# Fitting an antibody to a bacterial DNA-binding protein

The target is a DNA-binding protein from Enterobacterales, or possibly one domain of it. The site spans two helical stretches and nearby loops, and the binder is an antibody Fv.

Target sequence: MNIKERMTRKEAAAYIGVSPATMATWACTGLVTIPYYRAGAKKVIYMKSDLDAYIDSTRTLQAPPRNMKKKVN

Starting design: VH: QVQLVQSGAEVKKPGASVKVSCKASGYTDAEYYIEWVRQAPRQGLEWMGEILYLDGSPRLNQKFKDRVTMTRDTSTSTVYMELSSLRSEDTAVYYCARRDPEDDEDYWGQGTLVTVSS VL: DIVMTQTPLSLSVTPGQPASISCRSSQSLDNFFGYILLYWYLHKPGQPPQLLIYEVSNRASGVPDRFSGSGSGTDFTLKISRVEAEDVGVYYCMQESFLHDTFGGGTKVEIK

Structure prediction before any mutation:
Amino acid sequence: MNIKERMTRKEAAAYIGVSPATMATWACTGLVTIPYYRAGAKKVIYMKSDLDAYIDSTRTLQAPPRNMKKKVN
Amino acid sequence: QVQLVQSGAEVKKPGASVKVSCKASGYTDAEYYIEWVRQAPRQGLEWMGEILYLDGSPRLNQKFKDRVTMTRDTSTSTVYMELSSLRSEDTAVYYCARRDPEDDEDYWGQGTLVTVSS
Amino acid sequence: DIVMTQTPLSLSVTPGQPASISCRSSQSLDNFFGYILLYWYLHKPGQPPQLLIYEVSNRASGVPDRFSGSGSGTDFTLKISRVEAEDVGVYYCMQESFLHDTFGGGTKVEIK
């Protein structure tokens, strides 16, 4: 099954691994800013590309151990 | 489970105001809309407006524009609809409802009968 | 305001027979994203209204599959494939727009 290009808030929340309530709070407060379109007074639509950008923003590269022989305490 | 409980029936005279309450329980988020819908005797459903619980922002039917006020009290999880300058044609059952367009469920209060008579 | 016109105003149906209710909007409900915000409600005697169909054709939770919705543009239809006694009540279409939500005038369904 193809991942949808256009997602409702419920679908978008599932895609990025948060609750729909979390996404609604983010949209209202601006704590996390993911672009969306309004398709009605309450209906919003997220684009997969913007959700992927959010996911990419959380990507963290762990630095290699500094001294290859890092002493375990 | 979300549950909406409305205040009791009211009898008012023309020119008075009525304030109907709608208390939500079973829901912990502040991000929801409460809509108000009424039905006069022998008539259909009529949308009056809605309020976003989080910030109190209303979206009101222009028919009622200067007569309706929607507010909320965050400490009690309660939304209010106040209709002023009552007329006999405002006699109706007033419902509050929560419907998220992304949910396949809706929740309605039990209804509040408001009777406006001389 | 978008005016929603329902026909017929009433239906008297033999149990087990199909029913069809029409809803017409005064302007197209289509949008760029293809989400048509057209809803059907049932208002049974002595109960609050209940959602049957959201976004034209999606059944709400717990709604039997004998209910189906269809349509686009200005013309929408609710069908009940086999009417049962519990289906008695008044059916309303409703549209959501940026400014106002509006209900249709209602279609009363009775058992004959």

All structures here are computer models, and the effects on binding are predicted from them rather than measured. Numbering runs sequentially along each chain, without an antibody numbering scheme. Each design builds on the best design so far, and edits carry forward only where noted.

## Around the antibody's binding loops

Q: How do heavy-chain D29->W and E31->I affect affinity?

A: There is no discernible predicted effect. Two CDR-H1 acids become hydrophobic, but neither this design nor the starting one settles reliably on the target.

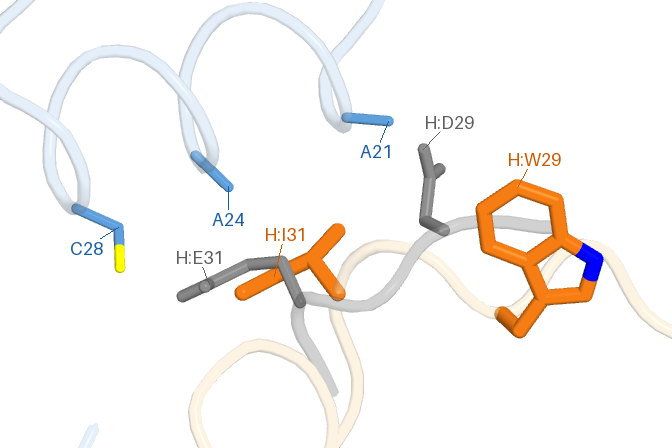
Heavy-chain D29->W and E31->I, with old side chains gray, new ones orange, and target A21, A24 and C28 blue. These views use one predicted model apiece and draw its polar contacts as dashes; the description keeps to bonds found in a majority of the models.

Q: Is binding enhanced by light-chain F32->E, Y35->F and L37->F?

A: No, predicted binding is diminished. CDR-L1 gains a charge, loses a hydroxyl and trades leucine for a ring. Without dependable contacts, the cause is unclear.

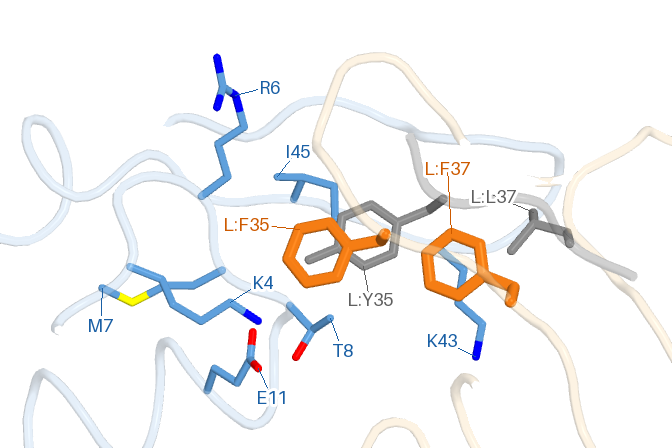
Light-chain Y35->F and L37->F, with target residues including R6, K43 and I45.

Q: After heavy-chain R59->E and D103->N, does the binder attach better?

A: No, it is expected to attach less well. A charge reverses in CDR-H2 and another disappears from CDR-H3, but the model is too uncertain to say which matters.

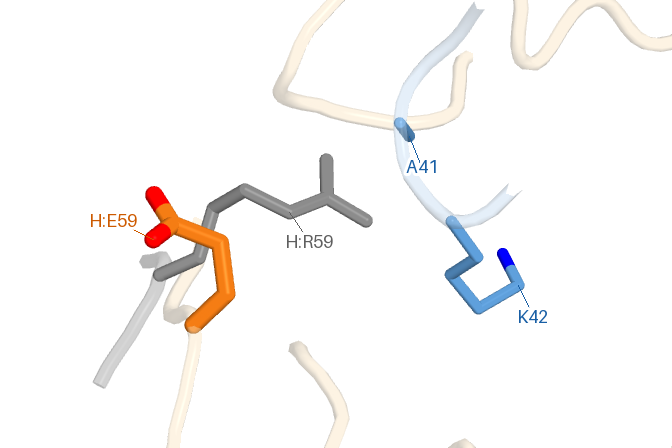
Heavy-chain R59->E with target A41 and K42.

Q: Would I regret ordering heavy-chain E31->D with light-chain F32->E?

A: Not really; predicted binding is about the same. Shortening one acid and adding another leaves the antibody's placement unresolved.

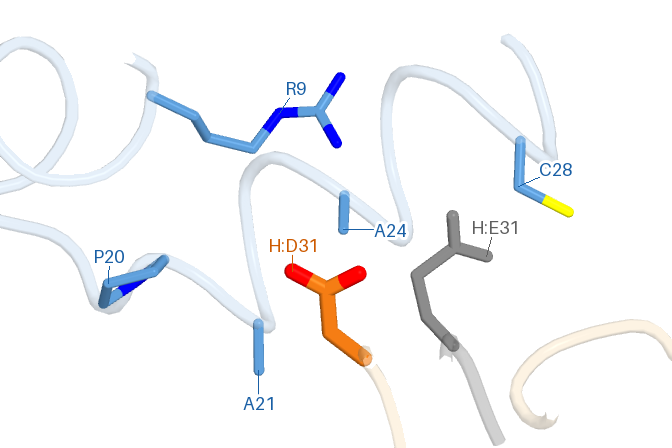
Heavy-chain E31->D with target R9, P20, A21, A24 and C28.

Q: What do heavy-chain Y33->Q and E50->W, plus light-chain E96->I, do to affinity?

A: Predicted affinity decreases. Replacing two acids with hydrophobic groups may suit this basic target poorly, though no reliable contacts confirm that.

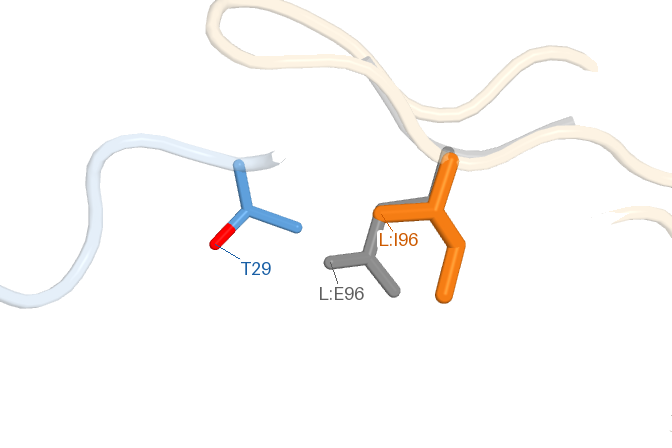
Light-chain E96->I with target T29, the old binder overlaid on the new pose.

Q: Do heavy-chain E50->D and light-chain F98->V enhance binding?

A: No, computed binding is essentially unaltered. Both side chains shrink, one staying acidic and the other hydrophobic, and the docking remains uncertain.

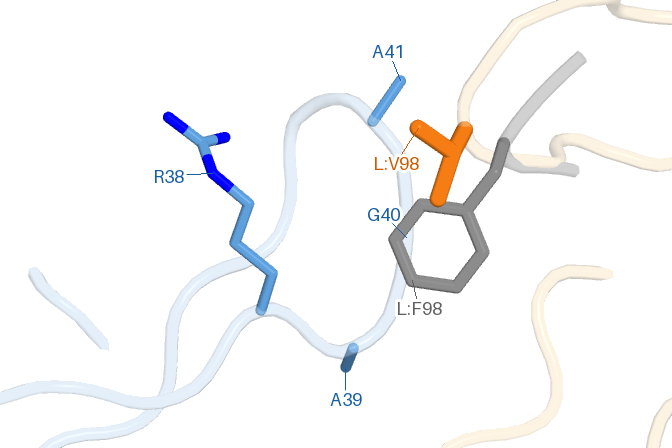
Light-chain F98->V with target R38, A39, G40 and A41.

## The heavy chain and the target's helices

Q: Does the binder attach better after heavy-chain E31->W?

A: Yes, it is predicted to attach better. With glutamate there is no trustworthy placement; with tryptophan one emerges, the ring lying against target R9, P20, A21 and A24. Proline and alanines offer a nonpolar surface that probably suits a broad ring better than a charged group. This edit carries forward.

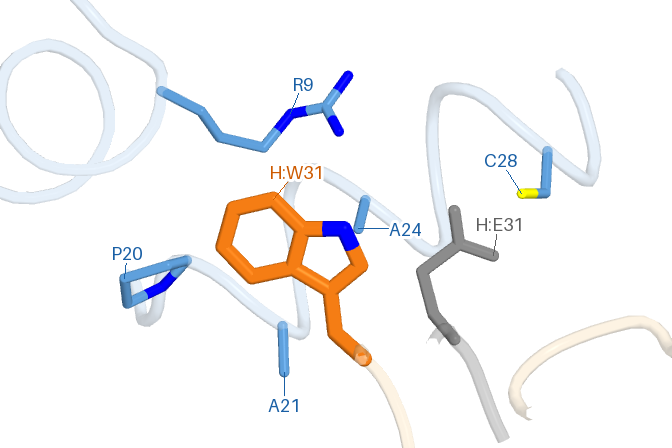
Heavy-chain E31->W with target R9, P20, A21, A24 and C28.

Q: Is heavy-chain E102->S something I'd regret ordering?

A: Probably; predicted binding gets much worse. This CDR-H3 glutamate rests against target T8, R9 and K10, hydrogen-bonding to the backbone of the latter two. Serine is uncharged and likely too short to take over, and the complex loses its clear arrangement.

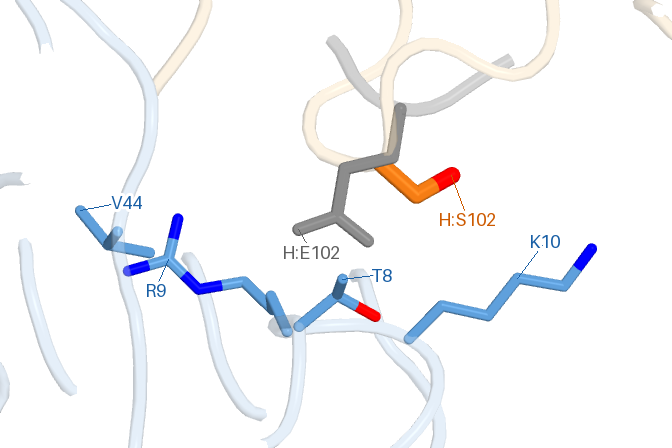
Heavy-chain E102->S with target T8, R9, K10 and V44.

## Along the target's Y37 to I45 loop

Q: How does affinity respond to light-chain F33->Y and L37->D?

A: Modelled affinity decreases, and the placement becomes doubtful. In the best design so far, light-chain F33 meets target R6, Y37 and I45, while light-chain L37 lies against target K43. Added polarity may disturb this packing, even though aspartate could in principle pair with lysine.

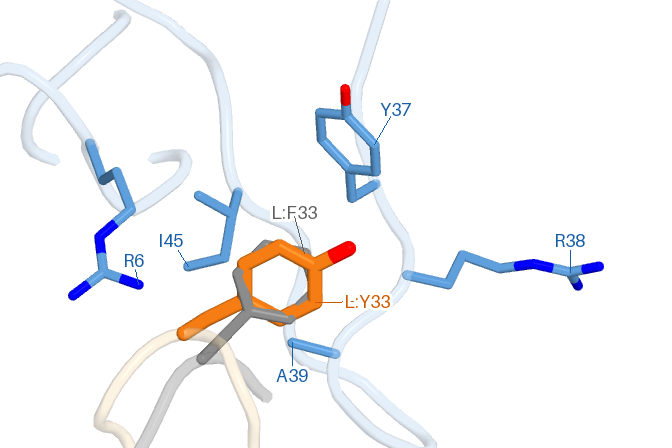
Light-chain F33->Y with target R6, Y37, R38, A39 and I45.

Q: Is binding enhanced by heavy-chain R99->S with light-chain S97->N?

A: No, it is predicted to be essentially unaltered. The arginine holds a positive charge near target K42, whereas its replacement only grazes that lysine. Removing the apparent repulsion brings no net gain here. Light-chain position 97 brushes target A41 either way.

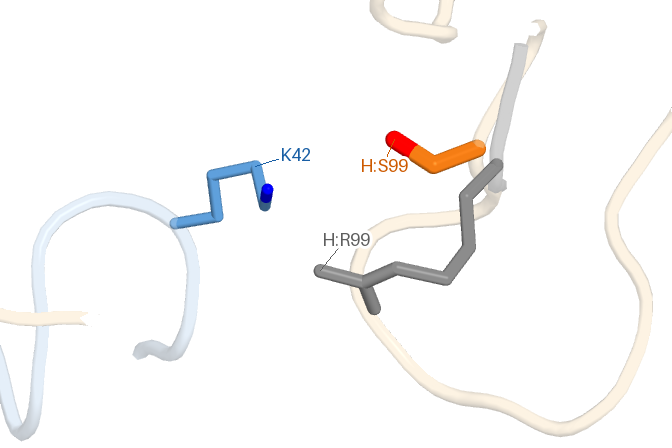
Heavy-chain R99->S with target K42.

## Across the helices and loops

Q: With heavy-chain W31->D and D106->I, does the binder attach better?

A: No, it attaches less well in the prediction, with no settled orientation. Heavy-chain D106 has no steady target contact, so losing the tryptophan's packing around target P20 and A21 is the likelier cause.

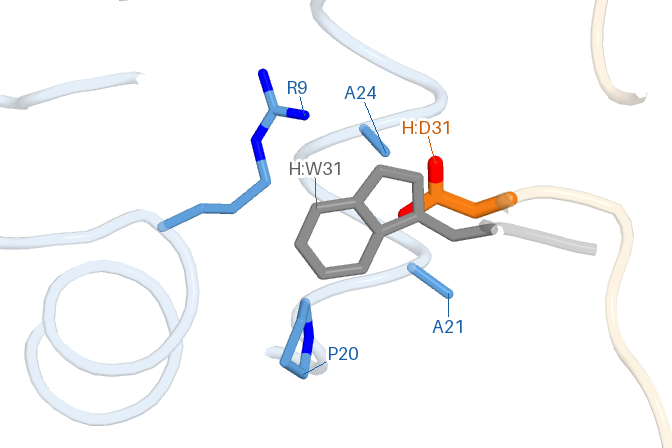
Heavy-chain W31->D with target R9, P20, A21 and A24.

Q: Would I regret heavy-chain E102->Y and D103->W with light-chain E96->Q?

A: Probably; computed binding gets far worse, and the pose is unreliable. Beforehand, heavy-chain E102 holds the backbone of target R9 and K10, and heavy-chain D103 forms a salt bridge with that K10. Light-chain E96 pairs with target K42 and hydrogen-bonds to the backbone of target A41 and K42. Removing all three acids plausibly loosens both parts of the site.

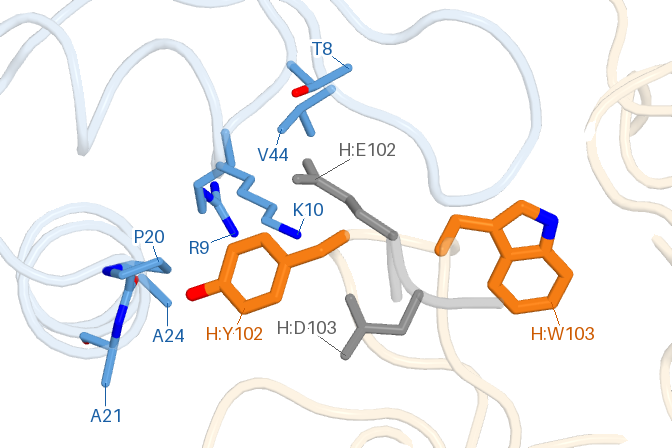
Heavy-chain E102->Y and D103->W, with target residues including T8, R9 and K10.

Q: What is the effect of light-chain F32->V and E55->L on affinity?

A: Expected affinity decreases, and the docking turns uncertain. The phenylalanine only skims target R6, but the CDR-L2 glutamate forms a salt bridge with target K43. Leucine cannot, making it the stronger suspect.

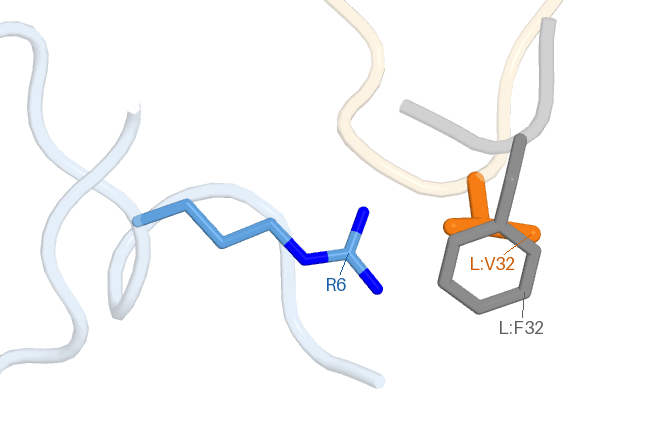
Light-chain F32->V with target R6.

Q: Do heavy-chain W31->D and P101->G, with light-chain F32->E, enhance binding?

A: No, modelled binding is diminished, with no dependable placement. The proline and phenylalanine make little target contact, which points again to the lost tryptophan, although glycine may also loosen CDR-H3.

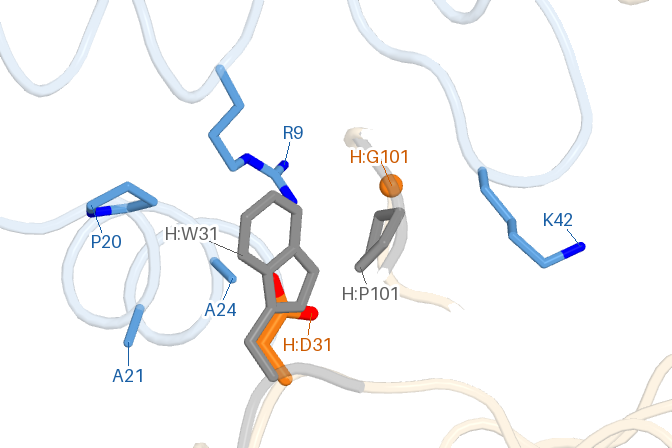
Heavy-chain W31->D and P101->G with target R9, P20, A21, A24 and K42.

Q: Does heavy-chain D103->E make the binder attach better?

A: No, it is predicted to attach about as before. Aspartate pairs with target K10, while the longer glutamate finds no lasting contact. This particular salt bridge therefore seems dispensable.

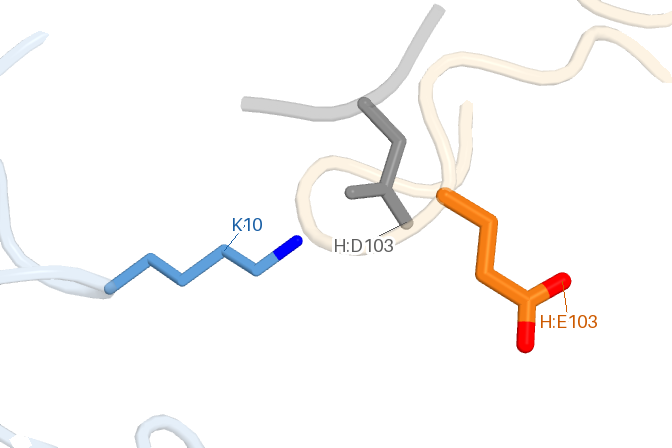
Heavy-chain D103->E with target K10.

Q: Would I regret ordering heavy-chain W31->M with light-chain N31->L and F98->Q?

A: Probably; predicted binding gets worse, and the arrangement becomes unclear. Methionine lacks the flat ring that covers the helical patch. Leucine cannot reproduce asparagine's side-chain hydrogen bonding, likely costing the link to target A39's backbone, and glutamine replaces a ring resting on target R38 and G40. Any of these could contribute.

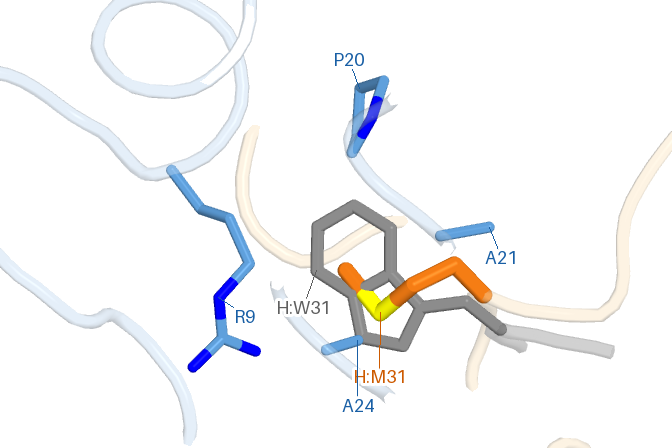
Heavy-chain W31->M with target R9, P20, A21 and A24.

Q: How do heavy-chain L52->Y and R99->T affect affinity?

A: Predicted affinity increases. Threonine hydrogen-bonds to target K42, where arginine places a like charge. In CDR-H2, leucine's faint contact with target C28 gives way to tyrosine's faint contacts with target R9 and A24, and heavy-chain D55 now rests on target C28. Either edit could supply the gain, and both carry forward.

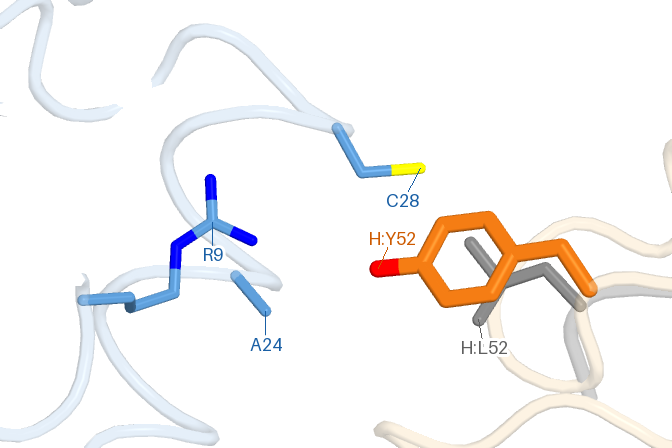
Heavy-chain L52->Y with target R9, A24 and C28.

Q: Is binding enhanced by heavy-chain D106->T with light-chain L37->F and F98->M?

A: Yes, predicted binding is enhanced. Where leucine meets only target K43, light-chain F37 also covers target A39 and G40, and light-chain F33 and Y35 gain contact with that alanine. Light-chain M98 keeps target G40 but loses R38, while heavy-chain position 106 still has no steady partner.

Broader packing on the loop may outweigh two further losses: heavy-chain T99's hydrogen bond to target K42 and light-chain F33's contact with target I45. Light-chain L37->F also appears in an earlier design that fares worse and is never tried alone, so it cannot take sole credit. All three edits are kept.

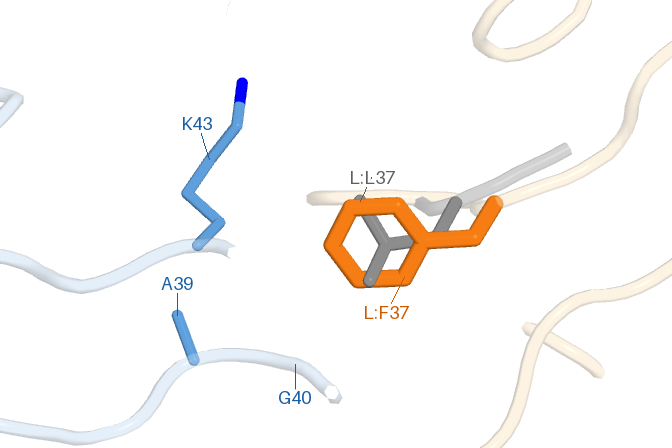
Light-chain L37->F with target A39, G40 and K43.

## The whole interface

The best design overall combines heavy-chain E31->W, L52->Y, R99->T and D106->T with light-chain L37->F and F98->M. It is predicted to bind far better than the start, with moderate confidence in the modelled interface.

Final design: VH: QVQLVQSGAEVKKPGASVKVSCKASGYTDAWYYIEWVRQAPRQGLEWMGEIYYLDGSPRLNQKFKDRVTMTRDTSTSTVYMELSSLRSEDTAVYYCARTDPEDDETYWGQGTLVTVSS VL: DIVMTQTPLSLSVTPGQPASISCRSSQSLDNFFGYIFLYWYLHKPGQPPQLLIYEVSNRASGVPDRFSGSGSGTDFTLKISRVEAEDVGVYYCMQESMLHDTFGGGTKVEIK

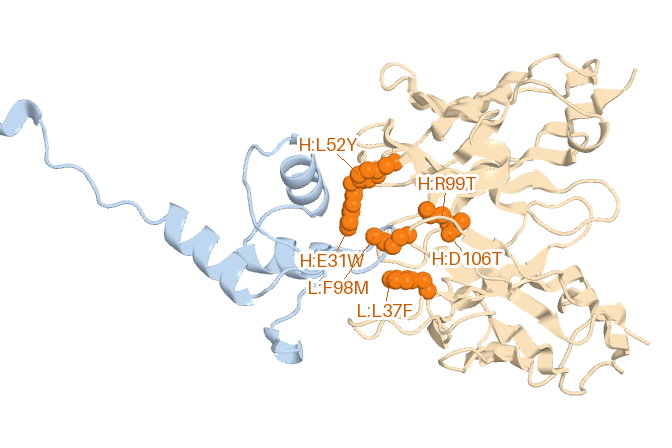
The final complex, with the target pale blue, the binder pale orange and side chains that differ from the start as orange spheres.

On the helical side, the predictions favor two anchors, each supported by a single-edit design. Heavy-chain position 31 does best with tryptophan's broad ring over target R9, P20, A21 and A24. Heavy-chain position 102 favors a glutamate that reaches the backbone of target R9 and K10.

Elsewhere the evidence comes from grouped edits and modelled contacts, so it is less certain. The predictions favor acids facing the target's lysines: heavy-chain D100 for K10, heavy-chain E35 and E50 plus light-chain E96 for K42, and light-chain E55 for K43. They also favor aromatic rings at light-chain positions 33, 35 and 37 around target A39, with light-chain N31 bonding to its backbone. Neutral threonine appears to suit heavy-chain position 99, though removing the arginine there does not guarantee a gain.

The predictions argue against an acid at heavy-chain position 31, losing the glutamate at heavy-chain position 102, adding polarity to the CDR-L1 packing surface, and stripping away the acids that face target K42 and K43.